What a three-helix minibinder needs on a ferredoxin surface, one substitution trial at a time

The residue to know at this site is an aspartate on a target helix, with greasy side chains close by. The target was a ferredoxin from Emticicia, possibly only one domain of it.

Target sequence: MIPQKYQACIDACADCIVACKDASTEDLKEDDIEMMARSIKLDHDCAAVCILAMQSMASDSELVKQICKLCVEVCTICAEECDKYDYMEQCKICSEACRKCAIECAKM

That residue is Asp45. Leu42, Leu52, Ile67, Leu70, Val74 and Ile77 supplied the greasy surface, while Arg38, Lys41, Glu62, Lys69 and Glu73 added charge. The binder was a 79-residue minibinder.

Starting design: NNLTDSEVVSLLVQLAQIAVSLANDPTVDPDEAEAILKGFKAIAESFVKQGRPPNAASALIELLEEVRKIMKRRKEAMQ

In silico complex, binder last:
């Protein structure tokens, strides 16, 4: 059973994972994939750390605080990169989800 | 040696995943885990010194230290 105190952060991490994977998938379809390379890598990293954070919260791990602290930093870096391409809907959505996730992770 | 900033972030996340995996596996030898975690900390400290990105690298260092405390408790429990 997931502790209620984590539910908002878990929901934000889940939304961030989906948004990051959607963004990386759509970015790979761009003609200038070299332009998008940093964003694609950061999307994958952000999704990976959000998964790690969700897993730690689901198990009420004693590492939740430290994992969420790393998640805040990675999501912030990812959001800043996505902002460069906010004229692309998937990047705008990804940036918003990453920033919300960072806010919720910072509460843990 | 000329890792891009995104490659550094990827490395930091991967080290975090491995460290958490060590913490979650009760069969891991605490002495072997300690040696691995010291190596990870040295890598993260190098990125803090370079400022790349220092907040993420510092967060990883904090995580690694908490995992090392877990390993120390396991070793003491085995005595």

Its helix 1 set Val9, Val13 and Val20 against the greasy patch, and Ser10 hydrogen-bonded to Asp45. Its helix 3 added Leu63, Val67 and Ile70, plus salt bridges from Glu62 to target Lys69 and from Arg73 to target Glu62. Nothing here was measured in a laboratory: the structures and the effects on binding are all computational predictions.

1. Trial 1 paired Asp5 to Tyr with Ile70 to Asn, and the pair was predicted to weaken binding, so the starting design remained the best design so far. On helix 3, Ile70 had rested against target Glu62 and Leu63; Asn70 only grazed Glu62. On helix 1, Tyr5 gained contact with Arg38 and Ile77. A likely reason is that polar Asn was a poor replacement for a greasy side chain beside Leu63, though the two changes were not separated.

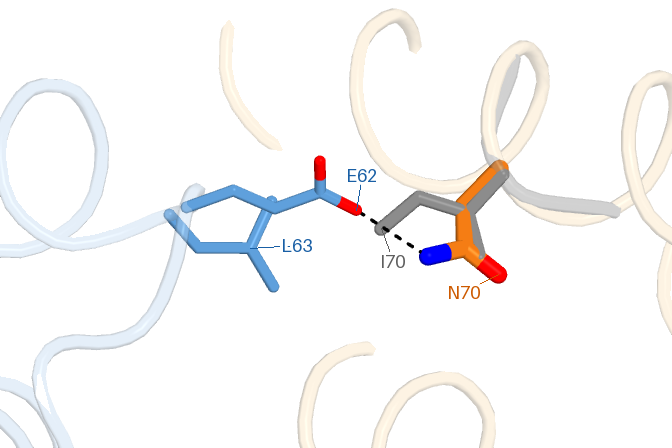
Close-up of binder Ile70 (gray) changed to Asn (orange), with target residues Glu62 and Leu63 in blue. In every panel, a dashed line is a polar contact in that particular model; the text counts only contacts that most of the models share.

2. Trial 2 made the substitutions Gln17 to Trp and Asn55 to Thr. No real change in binding was predicted, and neither was kept. Gln17, on helix 1, had only brushed Ala48 and Leu52. Trp17 lay against Ile51, Leu52 and Gln55, and its side chain hydrogen-bonded to the backbone of Ala48. At the start of helix 3, Thr55 kept Asn55's contact with Glu73 and added a hydrogen bond. The contacts do not explain why these additions brought no predicted gain.

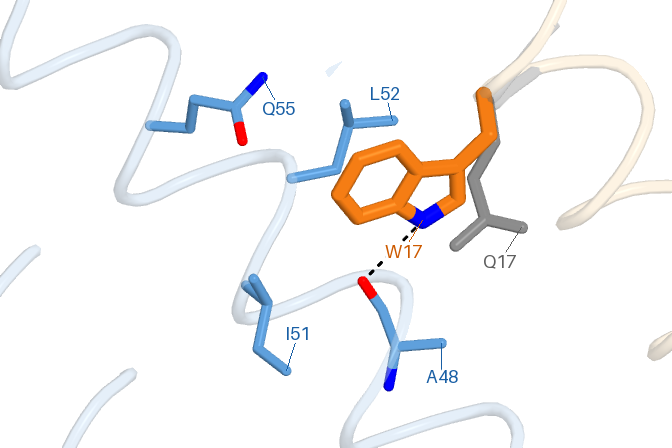
Close-up of binder Gln17 changed to Trp, with target residues Ala48, Ile51, Leu52 and Gln55.

3. Trial 3 combined Gln17 to Glu with Val20 to Ala, and underperformed the best design so far in silico; it was dropped. Both positions are on helix 1. Glu17 touched Ala48 and Leu52 as lightly as Gln17 had. Val20 had sat firmly against Leu52 and Ile67, whereas Ala20 made only faint contact with them and with target Leu63. The smaller side chain probably filled the greasy pocket less well, but the new charge at 17 may have contributed.

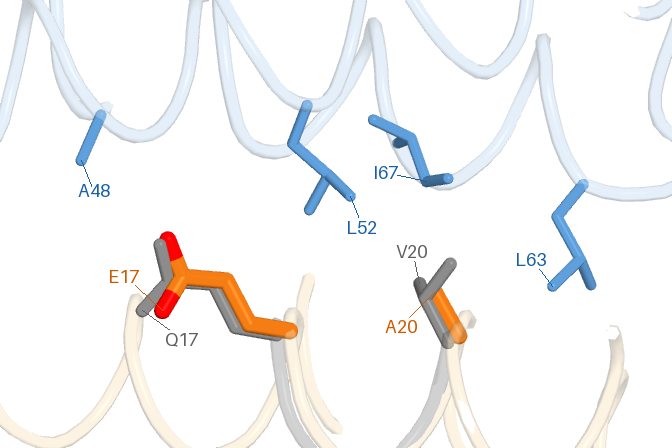
Close-up of binder Val20 changed to Ala and Gln17 changed to Glu, with target residues Ala48, Leu52, Leu63 and Ile67.

4. In trial 4, Asp5 to Asn came with Arg73 to Leu. The pair was expected to hurt binding, and the best design so far stood. Position 5 grazed Arg38 both before and after. At position 73 on helix 3, Arg had formed a salt bridge with target Glu62, and Leu made no lasting contact with the target. Losing a positive charge opposite an acidic residue is the likelier cause, though the loss of Asp5's charge cannot be excluded.

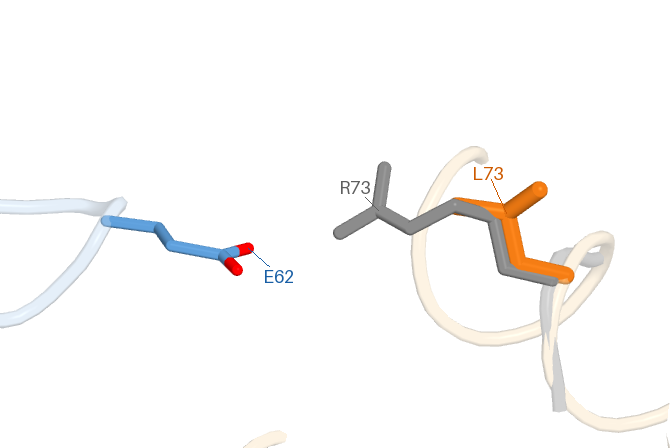
Close-up of binder Arg73 changed to Leu, with target residue Glu62.

5. Trial 5 tested Pro30 to Val with Asn55 to Lys, and the predicted binding was about level with the best design so far, which was retained. Position 30, on helix 2, did not touch the target with either residue. Lys55 lay against Glu73 much as Asn55 had. Opposite charges should attract, but the modelled contact was no more than packing, which may be why nothing was gained.

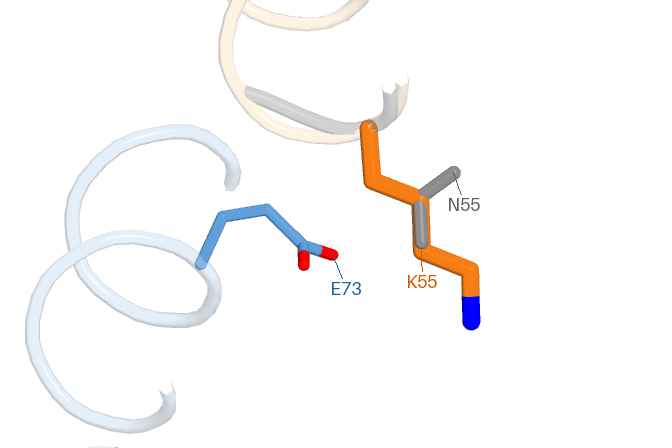
Close-up of binder Asn55 changed to Lys, with target residue Glu73.

6. Trial 6 joined Val13 to Tyr with Gln17 to Met. Together they were predicted to destabilize the complex severely, and they were rejected. Val13, on helix 1, had nestled against Val49 and Val74, with Gln17 one turn further along. With both changed, the prediction no longer placed the binder reliably, so there are no new contacts to read. Tyr is much larger than Val and carries a polar group, so it may not have fitted, but Met17 shares the suspicion.

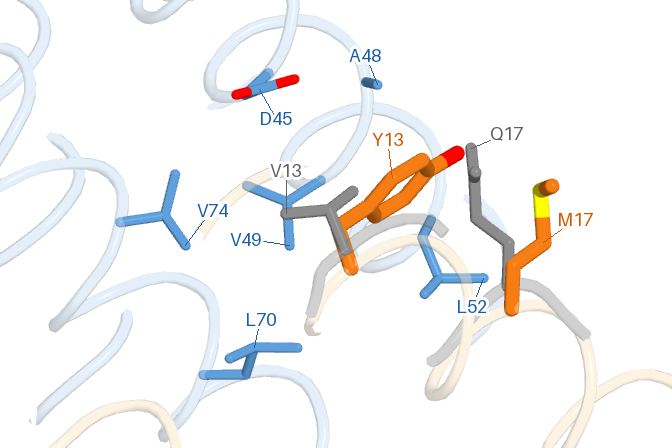
Close-up of binder Val13 changed to Tyr and Gln17 changed to Met, with target residues Asp45, Ala48, Val49, Leu52, Leu70 and Val74.

7. Trial 7 put Val13 to Ala together with Glu66 to Asp, and a large loss of binding was predicted; the best design so far was unchanged. Again the binder could not be placed with confidence. Val13 had covered Val49 and Val74, while Glu66 on helix 3 had rested against target Gln66. Ala is smaller than Val and would leave some of that greasy surface uncovered, a plausible reason that the pairing does not prove.

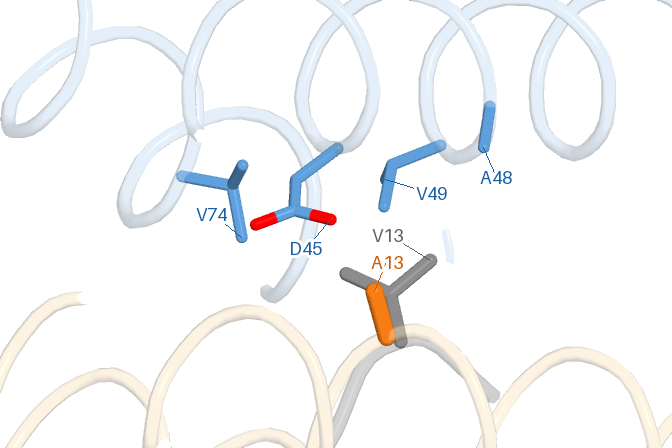
Close-up of binder Val13 changed to Ala, with target residues Asp45, Ala48, Val49 and Val74.

8. Trial 8 carried Asp5 to Ser and Ala59 to Val. It was predicted to leave binding essentially unchanged, and was not adopted. Ser5 formed a hydrogen bond with Arg38, which Asp5 had merely grazed. On helix 3, Val59 kept the contacts of Ala59 with Lys69 and Leu70. Val is only a little larger and just as nonpolar, which fits the flat result.

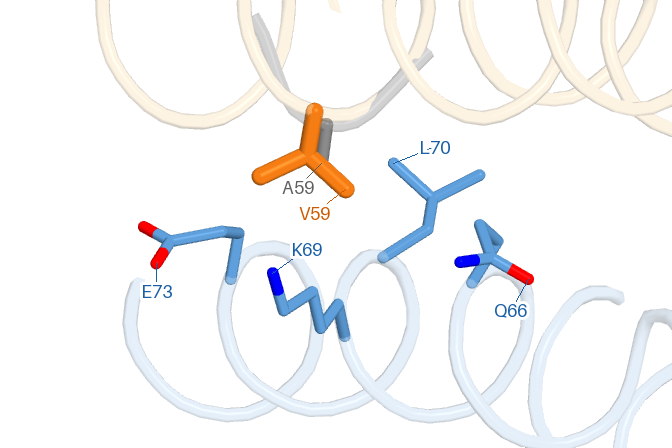
Close-up of binder Ala59 changed to Val, with target residues Gln66, Lys69, Leu70 and Glu73.

9. Trial 9 brought in Asn55 to Arg and Ala56 to Met, neighbors at the start of helix 3. The pair was predicted to strengthen binding and became the best design so far, so Arg55 and Met56 were carried forward. Arg55 kept the contact with Glu73 and added a salt bridge. Ala56 had only skimmed Leu70 and Glu73, while Met56 covered both, plus Val74 and Ile77. Val9 gave up Val74 and Val13 gave up Val49. The longer greasy side chain and the new charge pairing both plausibly helped; this trial could not divide the credit.

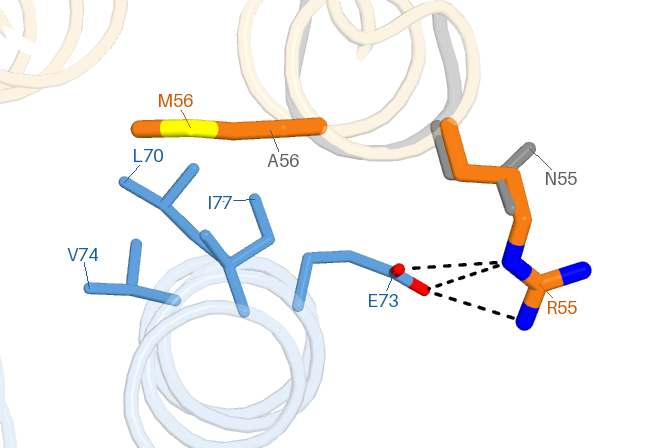
Close-up of binder Ala56 changed to Met and Asn55 changed to Arg, with target residues Leu70, Glu73, Val74 and Ile77.

10. Trial 10 swapped Met56 to Leu and Arg73 to Lys, with predicted binding much the same as before, so Met56 and Arg73 stayed. Leu56 held Leu70, Glu73 and Val74 but released Ile77. Lys73 only brushed target Glu62, without Arg73's salt bridge. Ser10's backbone hydrogen bond to Asp45 also disappeared. Both replacements preserved the basic character of the original, one greasy and one positive, which probably explains the tolerance.

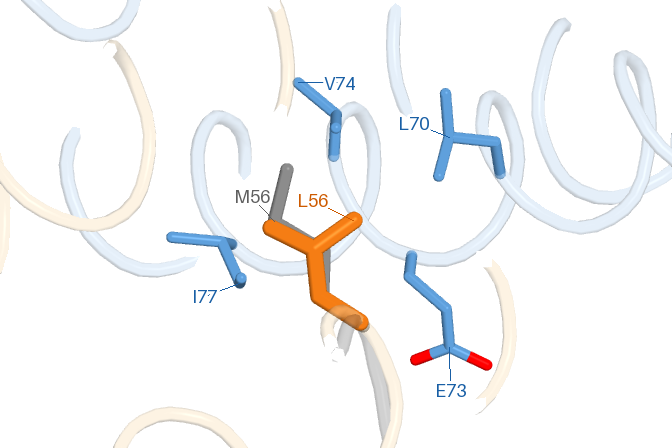
Close-up of binder Met56 changed to Leu, with target residues Leu70, Glu73, Val74 and Ile77.

11. Trial 11 placed Asp5 to Glu alongside Met56 to Phe, and was expected to hurt binding; it was not carried forward. Glu5 gained a salt bridge with Arg38. Phe56 kept Leu70, Glu73 and Val74 but lost Ile77, just as Leu56 had without a penalty, so that loss alone does not explain the result. Phe's rigid, bulky ring may have suited the spot less well, but the contacts leave this open.

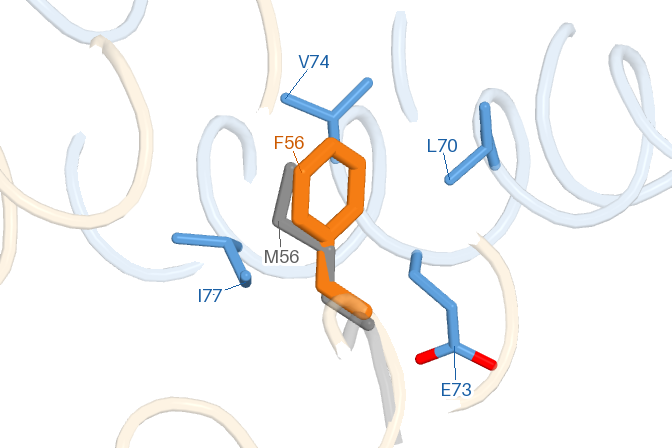
Close-up of binder Met56 changed to Phe, with target residues Leu70, Glu73, Val74 and Ile77.

12. Trial 12 took Val9 to Thr with Arg73 to Lys. A large drop in binding was predicted, and the best design so far held its place. Thr9, on helix 1, stayed against Leu42 and Asp45 but lost Ile77, while Lys73 again only skimmed target Glu62. Since Lys73 had been tolerated in trial 10, suspicion falls on Thr9. Thr is close to Val in size but more polar, a probable handicap on a greasy surface.

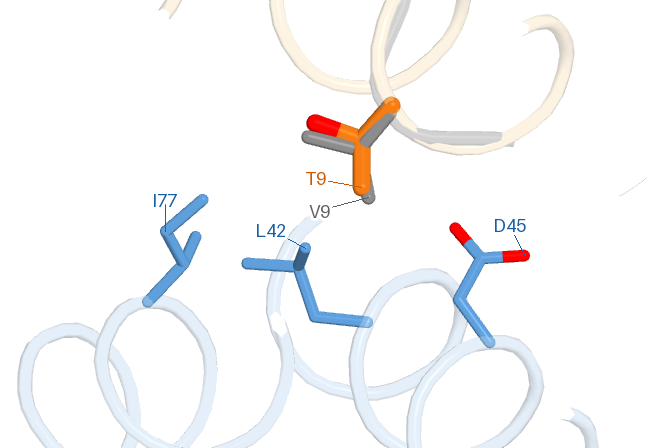
Close-up of binder Val9 changed to Thr, with target residues Leu42, Asp45 and Ile77.

13. Trial 13 introduced Ala16 to Gly and Glu66 to Ala, and outperformed the best design so far in silico by a wide margin. Gly16 and Ala66 were therefore carried forward. On helix 1, position 16 had grazed Leu52 and Leu70, and Gly16 kept only Leu52. On helix 3, Ala66 still rested against target Gln66. Removing a negative charge that had no positive partner there may have helped, but the contacts barely changed and do not account for so large a gain, nor show which substitution produced it.

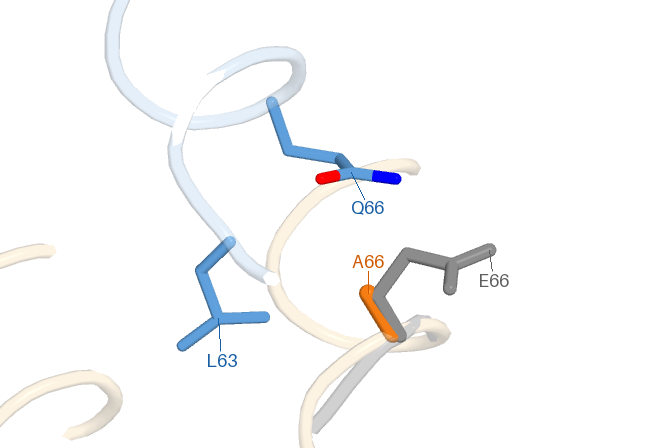
Close-up of binder Glu66 changed to Ala, with target residues Leu63 and Gln66.

14. Trial 14 joined Pro53 to Glu with Met56 to Ala, and was predicted to weaken binding greatly; both were discarded. Pro53, in the loop before helix 3, had sat against Ile77, while Glu53 just grazed Ile77 and Arg38. Ala56 touched Leu70, Glu73 and Ile77 only lightly. Val9 and Val13 both gained contact with Val74, without rescuing the design. Lost greasy contact at both positions is the probable cause.

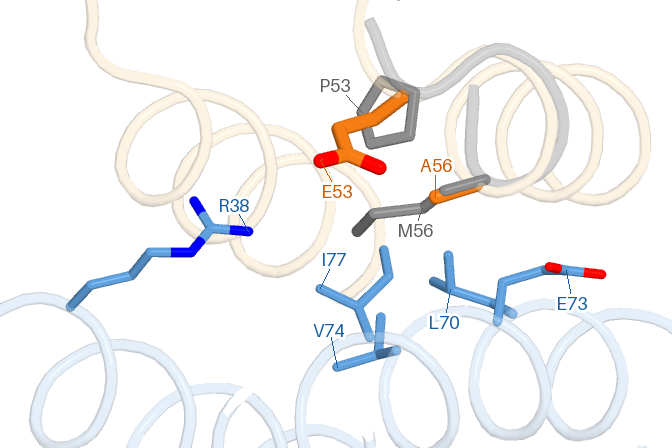
Close-up of binder Met56 changed to Ala and Pro53 changed to Glu, with target residues Arg38, Leu70, Glu73, Val74 and Ile77.

15. Trial 15 repeated Met56 to Ala, this time beside Glu45 to Gln. Binding was again predicted to be far weaker, and the best design so far survived. Position 45, on helix 2, touched nothing on the target before or after. Ala56 showed the same faint contacts as in trial 14. That makes the shortened side chain at 56 the likelier culprit, although an indirect effect from position 45 remains possible.

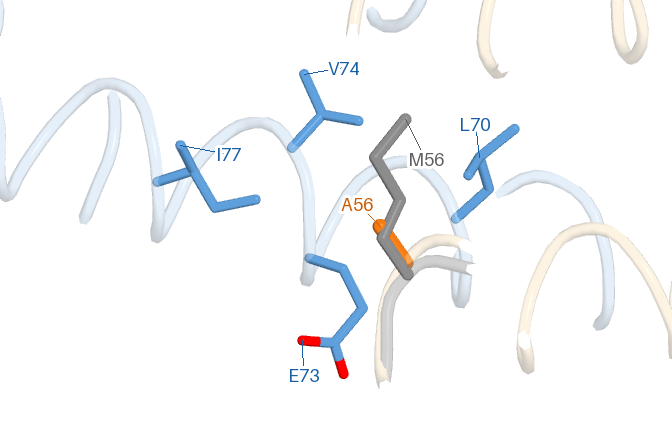
Close-up of binder Met56 changed to Ala, with target residues Leu70, Glu73, Val74 and Ile77.

16. Trial 16 set Val9 to Ala beside Pro53 to His, and was predicted to destabilize the complex strongly, so neither was kept. Ala9 merely brushed Leu42 and Asp45, where Val9 had sat snugly. His53 maintained the contact with Ile77, but Met56 lost Leu70. The likelier reason is Ala's smaller greasy surface, with a contribution from His53 still possible.

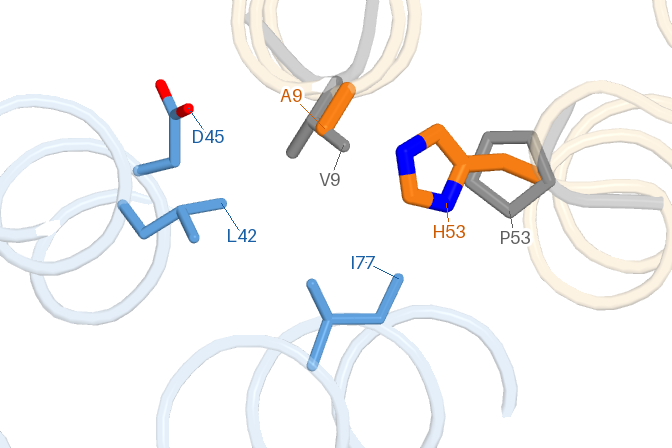
Close-up of binder Val9 changed to Ala and Pro53 changed to His, with target residues Leu42, Asp45 and Ile77.

17. Trial 17 tried Ile36 to Ala and Arg55 to Asn, with no meaningful change in predicted binding; Arg55 was retained. Position 36, on helix 2, made no target contact with either residue. Asn55 still lay against Glu73 but lacked the salt bridge. That bridge, at the edge of the site, was apparently worth little, which hints that Met56 supplied most of the gain in trial 9.

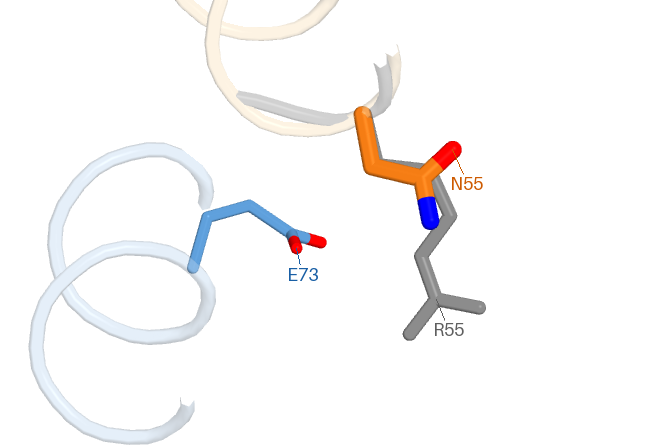
Close-up of binder Arg55 changed to Asn, with target residue Glu73.

18. Trial 18 matched Gln17 to Met with Leu63 to Tyr. A severe loss of binding was predicted, and the best design so far was left as it was. The binder could not be positioned reliably. Leu63, on helix 3, had lain against target Leu63, Gln66 and Ile67. Tyr is bulkier and more polar, so it may not have fitted there, but Met17 had also been present in the failure of trial 6, so the blame stays shared.

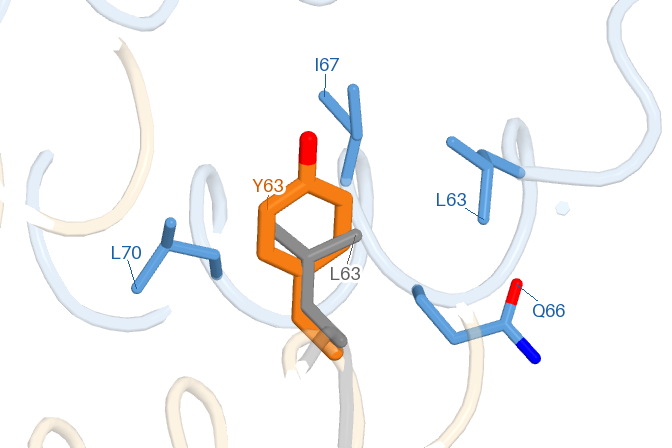
Close-up of binder Leu63 changed to Tyr, with target residues Leu63, Gln66, Ile67 and Leu70.

The overall best was the design from trial 13, predicted to bind far better than the start. It differed by Gly16, Arg55, Met56 and Ala66.

Final design: NNLTDSEVVSLLVQLGQIAVSLANDPTVDPDEAEAILKGFKAIAESFVKQGRPPRMASALIELLEAVRKIMKRRKEAMQ

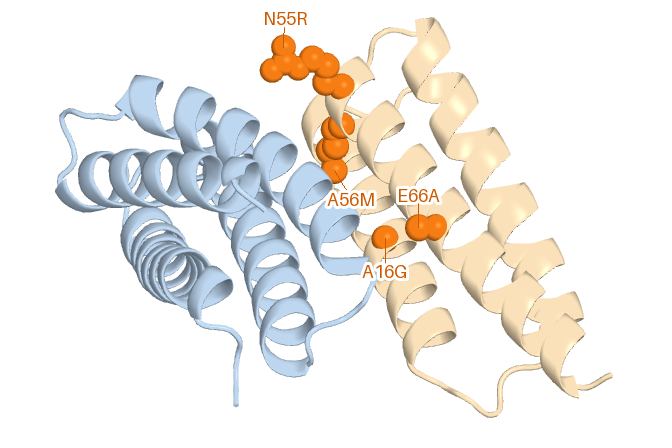
The whole final complex, with the target in pale blue, the binder in pale orange, and the side chains that differ from the start as orange spheres.

What this target wanted, as far as the predictions go, was a greasy binder face with matched charges at its edges. They favored Val at 9, where Thr and Ala both came with large losses, and Val at 13, where Tyr and Ala did too. Val20, Leu63 and Ile70 looked best left greasy, though each was tested once and in a pair. Position 56 favored a long, flexible greasy side chain: Met or Leu served, Ala went with large losses twice, and Phe with a plain one.

Around the edges, position 73 favored a positive charge facing target Glu62, with Lys tolerated. Position 55, facing Glu73, was forgiving. Small, uncharged Ala at 66 came with the largest gain, shared with Gly16. The contacts of Glu7 with Lys41, Ser10 with Asp45, and binder Glu62 with Lys69 were never altered directly, so keeping them is the cautious choice.

The predictions advise against shrinking or adding polarity to the greasy positions, and against expecting extra contacts with Arg38 from position 5 to make up for losses elsewhere. Met17 and changes to Pro53 appeared only in designs that fared far worse, always with a second substitution, so they remain suspects rather than proven faults.